Engineer: The target is a cation transporter from Bacillota, possibly just one domain of it: MKKETLEVTGMTCAACAKAVERHVNKVPGVVSANVNLATERLTVEYDETAAGISDIYEAVKKAGYGIREIQKKGRLSYP

The starting antibody Fv, numbered sequentially along each chain, is: VH: EVKLLESGGGLVKPGGSLKLSCTASGITVSNIHMSWVRQIPEKRLEWVASIYVNGALVYPDSVAGRFTISRDNVRNILYLQMSSLRSEDTALYYCARLSDDDYWGQGTLVTVSS VL: DIVMTQAAFSNPVTLGTSASISCRSTKSLLQSDGKIYFYWYLQKPGQSPQLLIYQVSKRASGVPNRFSSSGSGTDFTLRISRVEAEDVGVYYCAQRHNHLFTFGGGTKLEIK

A model of the two together, with the target as the first chain:
């Protein structure tokens, strides 16, 4: 089990947050996905033997939103 | 001890339907990702369905729309509903866990023939 | 989409010597997270398949250390040092990508 927190860009309302949660919760191997709209953060818990972080990225994009990873090393952000 | 036992195989005509069962003991099917894999005797293995803990279902194009994987969490049984069967669906069908810690049943034979 | 290719037979080996089995994919199996979901299975005569190797090189529980595996994005090799009679069977490579599994056609290990 692995837990990740991502910054999701473009969410402006509760319906946006629910759409992101809905798309991510359908990913095979995801256990939970919760969006905090006020902080614009998605917290996902998933089985890393069945899913990878790239599957989460694709689900957020399919919901219509962008990703900026919360990280301590220099990776690209997706506004 | 984990034990998986498939049943429900048999002879069926093309276009027909069949429902396979996999009775599990020593594990809870709702707590793990489960799959069906088929094998033509002494030939390749082919994965045909997976059900994930969160309820997600995945199929290859070869069976999508014809096969449905499901589970009964109370009885601890995994199912494969097969419809619109074709001769190329003839195979030994295993229920399995495809992970870093695998389990396989002994298989149930499905024969699709006139 | 991703095809896994194996030769149907290995070169016959003498008991106690080494054997190698190759597998090639049509696309790189390297994921964006740096992982490769690649597996080796053995099917002994009359038995169901059993996992030998996962994530390219990790041995499944109970698998002897005389089994080893390595590979890169498209080319993978299983090595068996000191082949024993119980190693006879068909070896399948497999991969998972986008939650879709595919298996190679299998390589039968033969003893001289």
């Amino acid at each position: 089990m692995k837990k990740e927190t991502l910054e999701v860009t473009g969410m402006t309302c509760a319906a946006c947050a629910k759409a992101v949660e809905r798309h991510v919760n359908k990913v095979p191997g995801v256990v939970s996905a919760n969006v905090n709209l006020a902080t614009e953060r998605l917290t996902v818990e998933y089985d890393e033997t069945a899913a990878g972080i790239s599957d989460i990225y694709e689900a957020v994009k399919k919901a219509g939103y962008g990703i900026r990873e919360i990280q301590k090393k220099g990776r690209l952000s997706y506004p | 001890e984990v034990k998986l036992l498939e049943s429900g195989g048999g002879l069926v005509k093309p276009g027909g339907s069949l429902k396979l069962s996999c009775t599990a003991s020593g594990i809870t099917v709702s707590n793990i990702h489960m799959s069906w894999v088929r094998q033509i005797p002494e030939k390749r293995l082919e994965w045909v369905a997976s059900i994930y803990v969160n309820g997600a279902l995945v199929y290859p194009d070869s069976v999508a729309g014809r096969f449905t994987i499901s589970r009964d969490n109370v009885r601890n049984i995994l199912y494969l509903q097969m419809s619109s069967l074709r001769s190329e669906d003839t195979a030994l069908y295993y229920c399995a866990r495809l992970s870093d810690d695998d389990y396989w049943g002994q298989g149930t034979l499905v024969t699709v023939s006139s | 989409d991703i095809v896994m290719t194996q030769a149907a037979f290995s070169n016959p080996v003498t008991l106690g010597t080494s054997a190698s089995i190759s597998c090639r994919s049509t696309k790189s199996l390297l994921q964006s997270d740096g992982k490769i979901y690649f597996y080796w299975y053995l099917q002994k005569p009359g038995q169901s398949p059993q996992l030998l190797i996962y994530q390219v090189s990790k041995r499944a529980s109970g698998v002897p250390n005389r089994f080893s595996s390595s590979g890169s994005g498209t080319d993978f090799t299983l090595r068996i040092s000191r082949v024993e009679a119980e190693d006879v069977g068909v070896y399948y490579c497999a991969q998972r990508h986008n939650h879709l599994f595919t298996f190679g056609g299998g390589t039968k290990l033969e003893i001289k």

Analyst: All structures and binding outcomes here are predictions, with no measurements behind them.

Engineer: The first round is heavy Tyr52Ala + light Arg96Ser. The tyrosine rests on target Pro28 and Ala50, and the arginine hydrogen-bonds to the target backbone at Thr49 and Ala50. Would that be an upgrade?

Analyst: No, a large predicted downgrade, with no reliable placement on the target. Both replacements are probably too short to reach those loops.

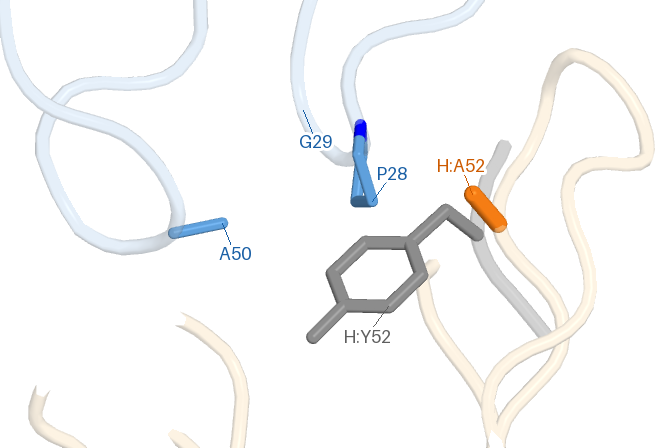
Heavy Tyr52Ala, overlaid on the earlier pose near target Pro28, Gly29 and Ala50, with the old side chain gray, the new orange and the target blue. Here and below, any dashes link polar atoms that lie close in one sampled model; the description keeps to bonds found in a majority of the models.

Engineer: Take heavy Ala56Leu + Ser99Phe with light Arg96Leu + Asn98Thr. Ala56 touches target Pro28, heavy Ser99 grazes target Thr49, Arg96 makes those backbone bonds, and Asn98 brushes target Asp55. Does this compromise binding?

Analyst: Yes, severely in the prediction, and no convincing complex emerges. Leucine cannot supply arginine's hydrogen bonds, and the bulkier heavy residues may crowd the interface.

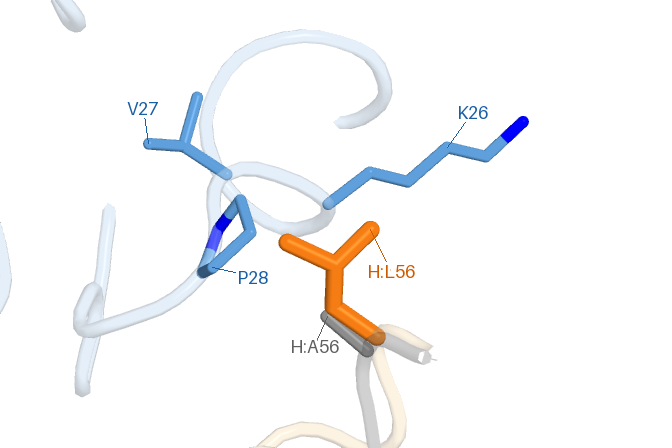
Heavy Ala56Leu, overlaid on the earlier pose beside target Lys26, Val27 and Pro28.

Engineer: In light Ser32Tyr + His99Phe, the serine skims target Ser54, while the histidine bonds to the backbone of target Pro28 and Ala50 and touches Pro28 and Asp55. Is binding gained or reduced?

Analyst: Gained, by a wide predicted margin, so this becomes the working design. Tyr32 makes a backbone hydrogen bond with target Ser54, and Phe99 covers target Val27, Pro28, Ala51 and Asp55. That largely nonpolar patch plausibly suits phenylalanine, though the changes share the credit.

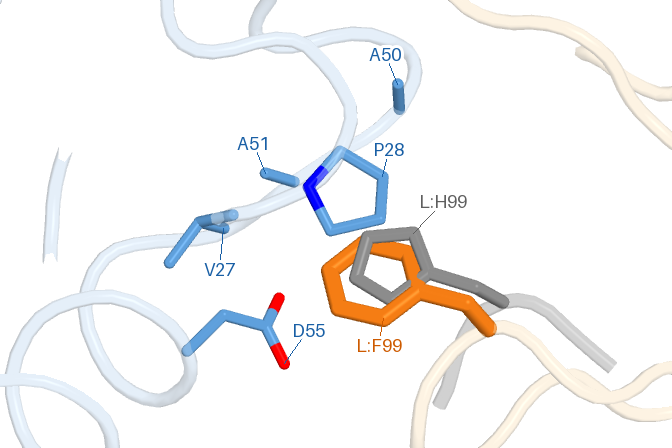
Light His99Phe among target Val27, Pro28, Ala50, Ala51 and Asp55.

Engineer: Heavy Val58Gln + light Gln31Tyr replaces residues that just reach target Pro28 and Ser54, respectively. Does it damage the interface?

Analyst: Yes, predicted binding suffers badly. Gln58 meets target Pro28, and Tyr31 lies against target Gly52, Ser54 and Asp55, hydrogen-bonding to the last. Heavy His33 loses its packing on target Thr49 and Ala50, but with new bonds elsewhere, the contacts don't explain the drop.

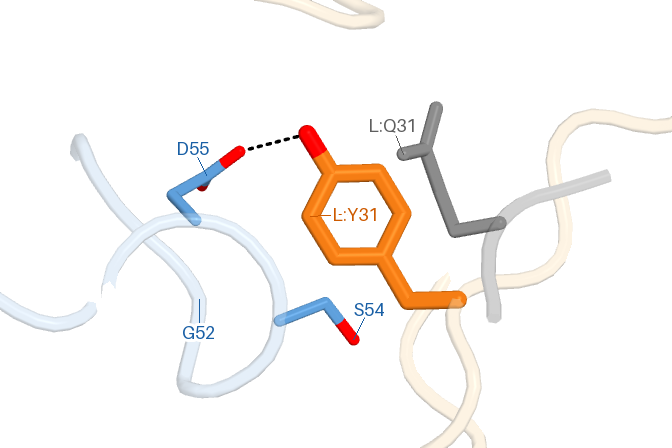
Light Gln31Tyr beside target Gly52, Ser54 and Asp55.

Engineer: Does heavy Ile32Ala + Ala56Lys reduce affinity? The isoleucine grazes target Asp47, and the alanine sits against target Pro28.

Analyst: Yes, computed affinity falls sharply. Lys56 still touches that proline, but Ala32 has no lasting contact, and heavy Arg97 loses a hydrogen bond to target Thr49. The isoleucine may support its loop, or position 56 may need to stay small.

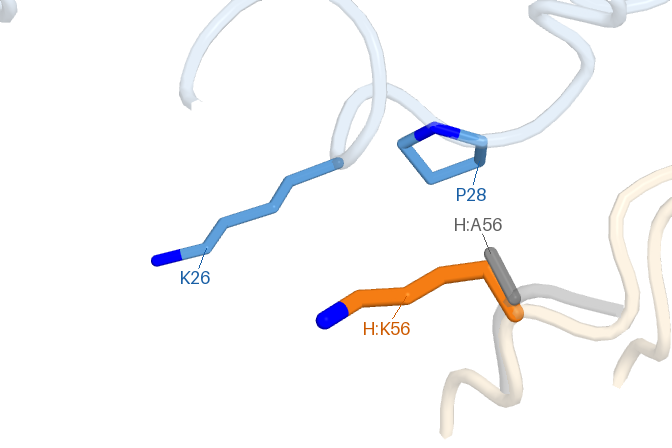
Heavy Ala56Lys near target Lys26 and Pro28.

Engineer: Suppose we make heavy Arg97Gly + light Asp33Leu. The arginine bonds to target Thr49, and the aspartate touches target Ile53 and bonds to Ser54. An upgrade?

Analyst: No, a steep predicted downgrade, without a dependable pose. Neither new side chain can hydrogen-bond, and glycine may loosen the heavy CDR3 loop.

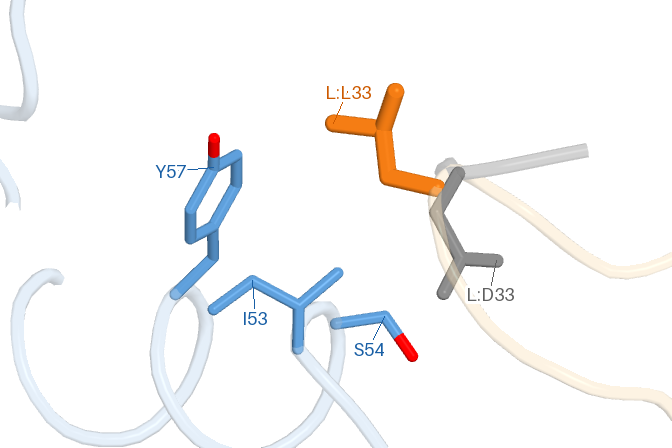
Light Asp33Leu near target Ile53, Ser54 and Tyr57.

Engineer: Consider heavy Val53Ile + Ser99Ala with light Gln31Arg. The valine contacts target Asp47, while the serine and glutamine brush target Thr49 and Ser54. Is binding compromised?

Analyst: No, it's a predicted improvement, and all three carry forward. Heavy Ile53 settles against target Gly29 and Val31, and Ala99 still hardly reaches the threonine. Light Arg31 touches target Ser54 and forms a salt bridge with Asp55. Charge pairing and better nonpolar packing may both help.

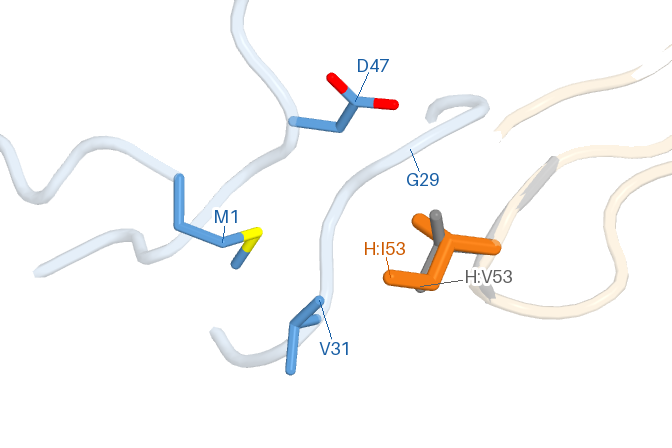
Heavy Val53Ile with target Met1, Gly29, Val31 and Asp47.

Engineer: Now heavy Tyr52Asn + Ala99Met with light Arg31Tyr + Tyr32Asn. Tyr52 covers target Pro28 and Ala50, Ala99 grazes target Thr49, Arg31 holds the salt bridge, and Tyr32 meets target Ser54 and Tyr57. Gained or reduced?

Analyst: Greatly reduced in the prediction, with the binder's position uncertain. Giving up two packed rings and a charge pair together is probably too much.

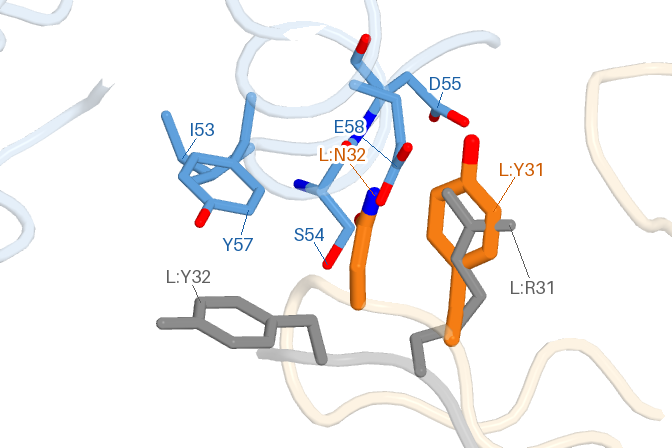
Light Tyr32Asn + Arg31Tyr, overlaid on the earlier pose near target Ile53, Ser54, Asp55, Tyr57 and Glu58.

Engineer: What about heavy His33Trp with light Tyr32Ser + Phe99His? His33 lies on target Thr49 and Ala50, Tyr32 on target Ser54 and Tyr57, and Phe99 on the nonpolar patch. Is the interface damaged?

Analyst: No, predicted binding roughly holds, and the working design stays. Trp33 keeps the packing and adds hydrogen bonds to target Thr49. Ser32 makes only glancing contact, and His99 regains its backbone bonds but covers only target Pro28. Tryptophan may be offsetting the two reversions.

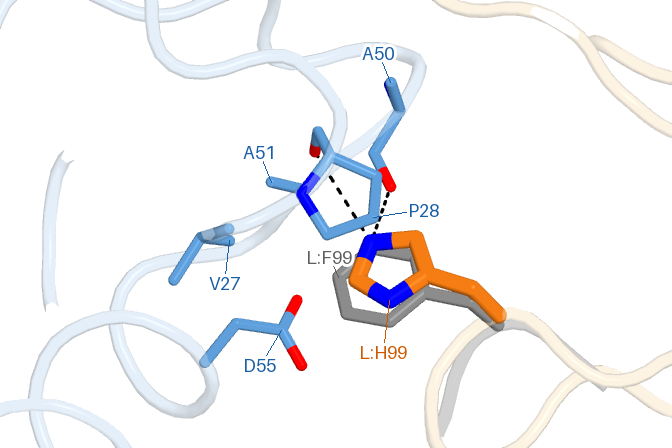
Light Phe99His among target Val27, Pro28, Ala50, Ala51 and Asp55.

Engineer: Take heavy His33Trp with light Asp33Glu + Lys35Leu + Leu100Arg. The histidine rests on target Thr49 and Ala50, the aspartate bonds to target Ser54, and the other two have no stable contact. Does affinity decrease?

Analyst: No, modelled affinity increases, making this the working design. Trp33 again bonds to target Thr49 through both its side chain and backbone. The longer Glu33 bonds to target Ser54 and packs against it and Ile53. Leu35 and Arg100 remain uninvolved, so the first two changes are the likelier contributors.

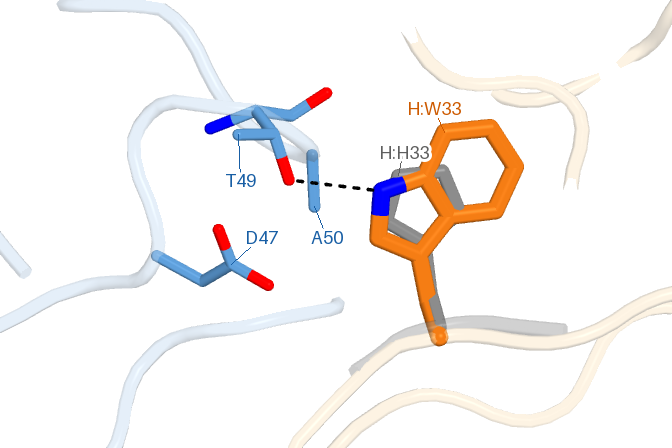
Heavy His33Trp beside target Asp47, Thr49 and Ala50.

Engineer: Would heavy Arg97Gly + light Arg96Gly be an upgrade? Arg97 now only skims target Thr49, while Arg96 bonds to the target backbone at Thr49 and Ala50.

Analyst: No, a major predicted downgrade, leaving no credible pose. Glycine removes those bonds and could make both CDR3 loops too flexible.

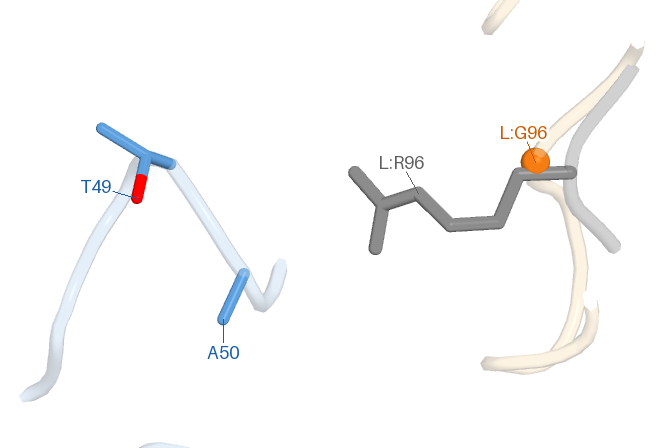
Light Arg96Gly, overlaid on the earlier pose by target Thr49 and Ala50.

Engineer: Next is heavy Asn54Arg + Ala99Asp with light Tyr32Phe. Asn54 bonds to the backbone of target Asn25, Val27, Gly29 and Val30. Ala99 brushes target Thr49, and Tyr32 now lies against target Tyr57, Tyr78 and Pro79. Is binding compromised?

Analyst: Yes, heavily, as predicted. Phe32 retains the packing and adds target Leu76, and Asp99 still makes little contact. Arg54, however, trades four backbone partners for target Val31 alone. The compact amide probably fits that loop as a long side chain cannot.

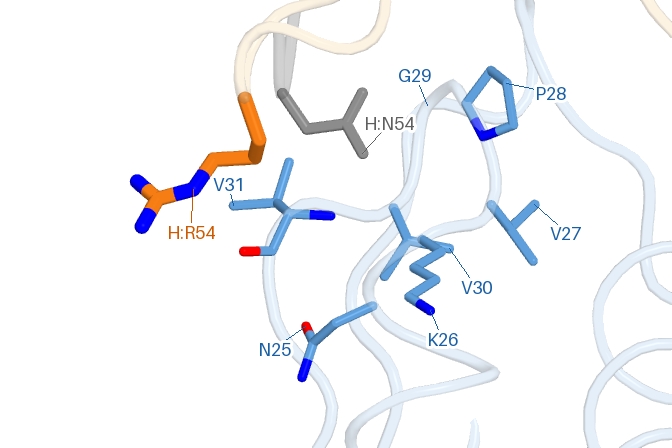
Heavy Asn54Arg along target Asn25 through Val31.

Engineer: Consider heavy Trp33His with light Arg31Gln + Tyr32Ser + Phe99His. These currently engage target Thr49 and Ala50, Ser54 and Asp55, the Tyr57 cluster, and the Pro28 patch, respectively. Gained or reduced?

Analyst: Predicted binding is much reduced. His33 still bonds to target Thr49 and Gln31 to target Ser54, but the salt bridge disappears, and Ser32 and His99 cover less surface. Hydrogen bonds apparently don't make up for that.

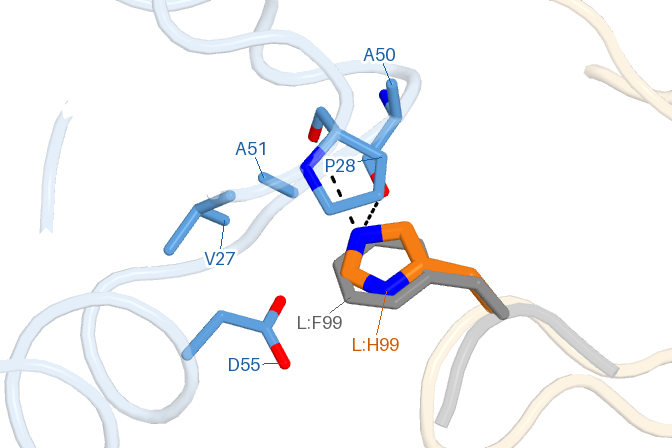
Light Phe99His near target Val27, Pro28, Ala50, Ala51 and Asp55.

Engineer: Does heavy Asn54Val + Ala99Gln with light Phe99His damage the interface? Asn54 grips the target loop's backbone, Ala99 grazes target Thr49, and Phe99 covers the Pro28 patch.

Analyst: Yes, computed binding suffers greatly, and the pose is unreliable. Valine cannot make asparagine's side-chain bonds, a plausible cause, though the other changes may contribute.

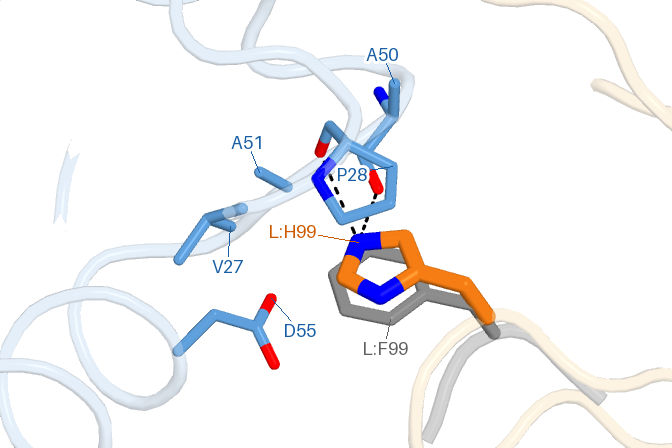
Light Phe99His with target Val27, Pro28, Ala50, Ala51 and Asp55.

Engineer: In heavy Ile53Lys + light Arg96Tyr, the isoleucine contacts target Gly29 and Val31, and the arginine bonds to the target backbone at Thr49 and Ala50. Does affinity drop?

Analyst: No, predicted affinity seems steady, and neither change is kept. Lys53 only brushes target Val31, while Tyr96 packs against target Ala50 and bonds to its backbone. Tyrosine may have the reach and hydrogen-bond donor needed to stand in for arginine.

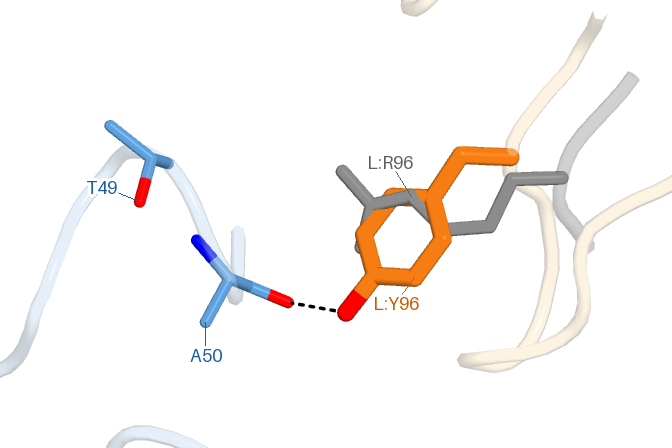
Light Arg96Tyr beside target Thr49 and Ala50.

Engineer: Suppose we make heavy Arg97His with light Glu33Tyr + Tyr37Asp + Arg96Gly. Arg97 skims target Thr49, Glu33 holds target Ile53 and Ser54, Tyr37 grazes target Ala51 and Gly52, and Arg96 makes its backbone bonds. An upgrade?

Analyst: No, a large predicted downgrade, in a different pose. His97 and Gly96 lose steady contact, and Tyr33 meets target Leu6 and Ile53. Asp37 bonds to target Tyr57 and pairs with Lys61, but sits near the like-charged Glu58. Losing the hold on target Thr49 and Ala50 may let the binder shift.

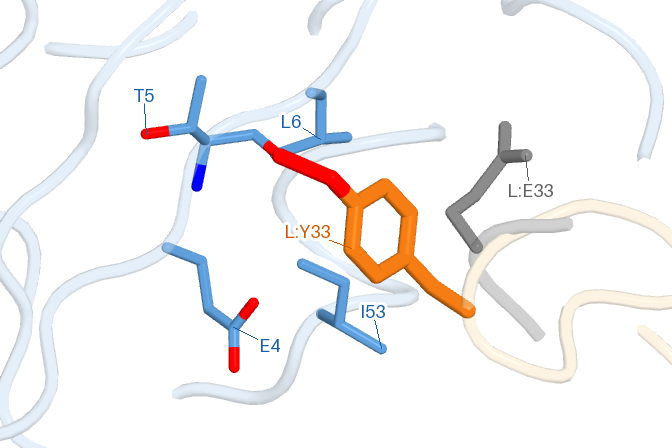
Light Glu33Tyr near target Glu4, Thr5, Leu6 and Ile53, with the old binder overlaid on the new pose.

Engineer: Which design comes out best?

Analyst: The one from round ten, predicted to bind far better than the start, with a confidently modelled interface. It carries heavy His33Trp + Val53Ile + Ser99Ala and light Gln31Arg + Ser32Tyr + Asp33Glu + Lys35Leu + His99Phe + Leu100Arg: VH: EVKLLESGGGLVKPGGSLKLSCTASGITVSNIWMSWVRQIPEKRLEWVASIYINGALVYPDSVAGRFTISRDNVRNILYLQMSSLRSEDTALYYCARLADDDYWGQGTLVTVSS VL: DIVMTQAAFSNPVTLGTSASISCRSTKSLLRYEGLIYFYWYLQKPGQSPQLLIYQVSKRASGVPNRFSSSGSGTDFTLRISRVEAEDVGVYYCAQRHNFRFTFGGGTKLEIK

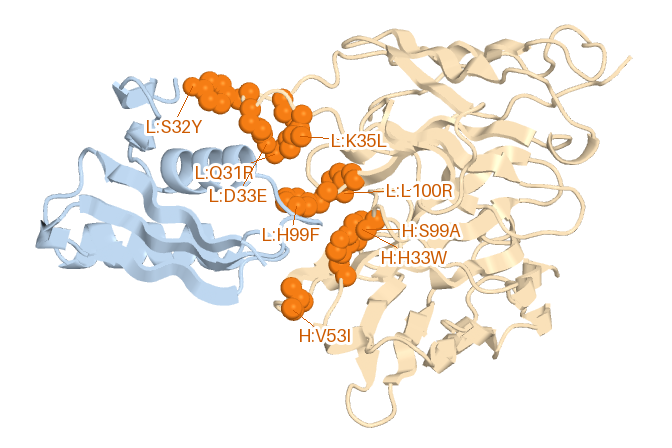
The final complex, target pale blue and binder pale orange, with side chains that differ from the start as orange spheres.

Engineer: What does this target want from a binder?

Analyst: The predictions favor hydrogen bonds to two target loops, surrounded by aromatic packing. Heavy Asn54 supplies a compact amide for the loop around target Pro28, with heavy Tyr52 and light Phe99 covering that proline. At target Thr49 and Ala50, they favor heavy Trp33 and a long donor at light 96, arginine or possibly tyrosine. Along the target's helix, they favor positive light Arg31 opposite Asp55, polar light Glu33 by Ser54, and a ring at light 32 against Tyr57.

They disfavor enlarging heavy 56 or 99, replacing heavy Tyr52, Asn54 or Arg97, shortening light 96, and placing tyrosine at light 31. Every round combines changes, so each preference for a single position remains an inference.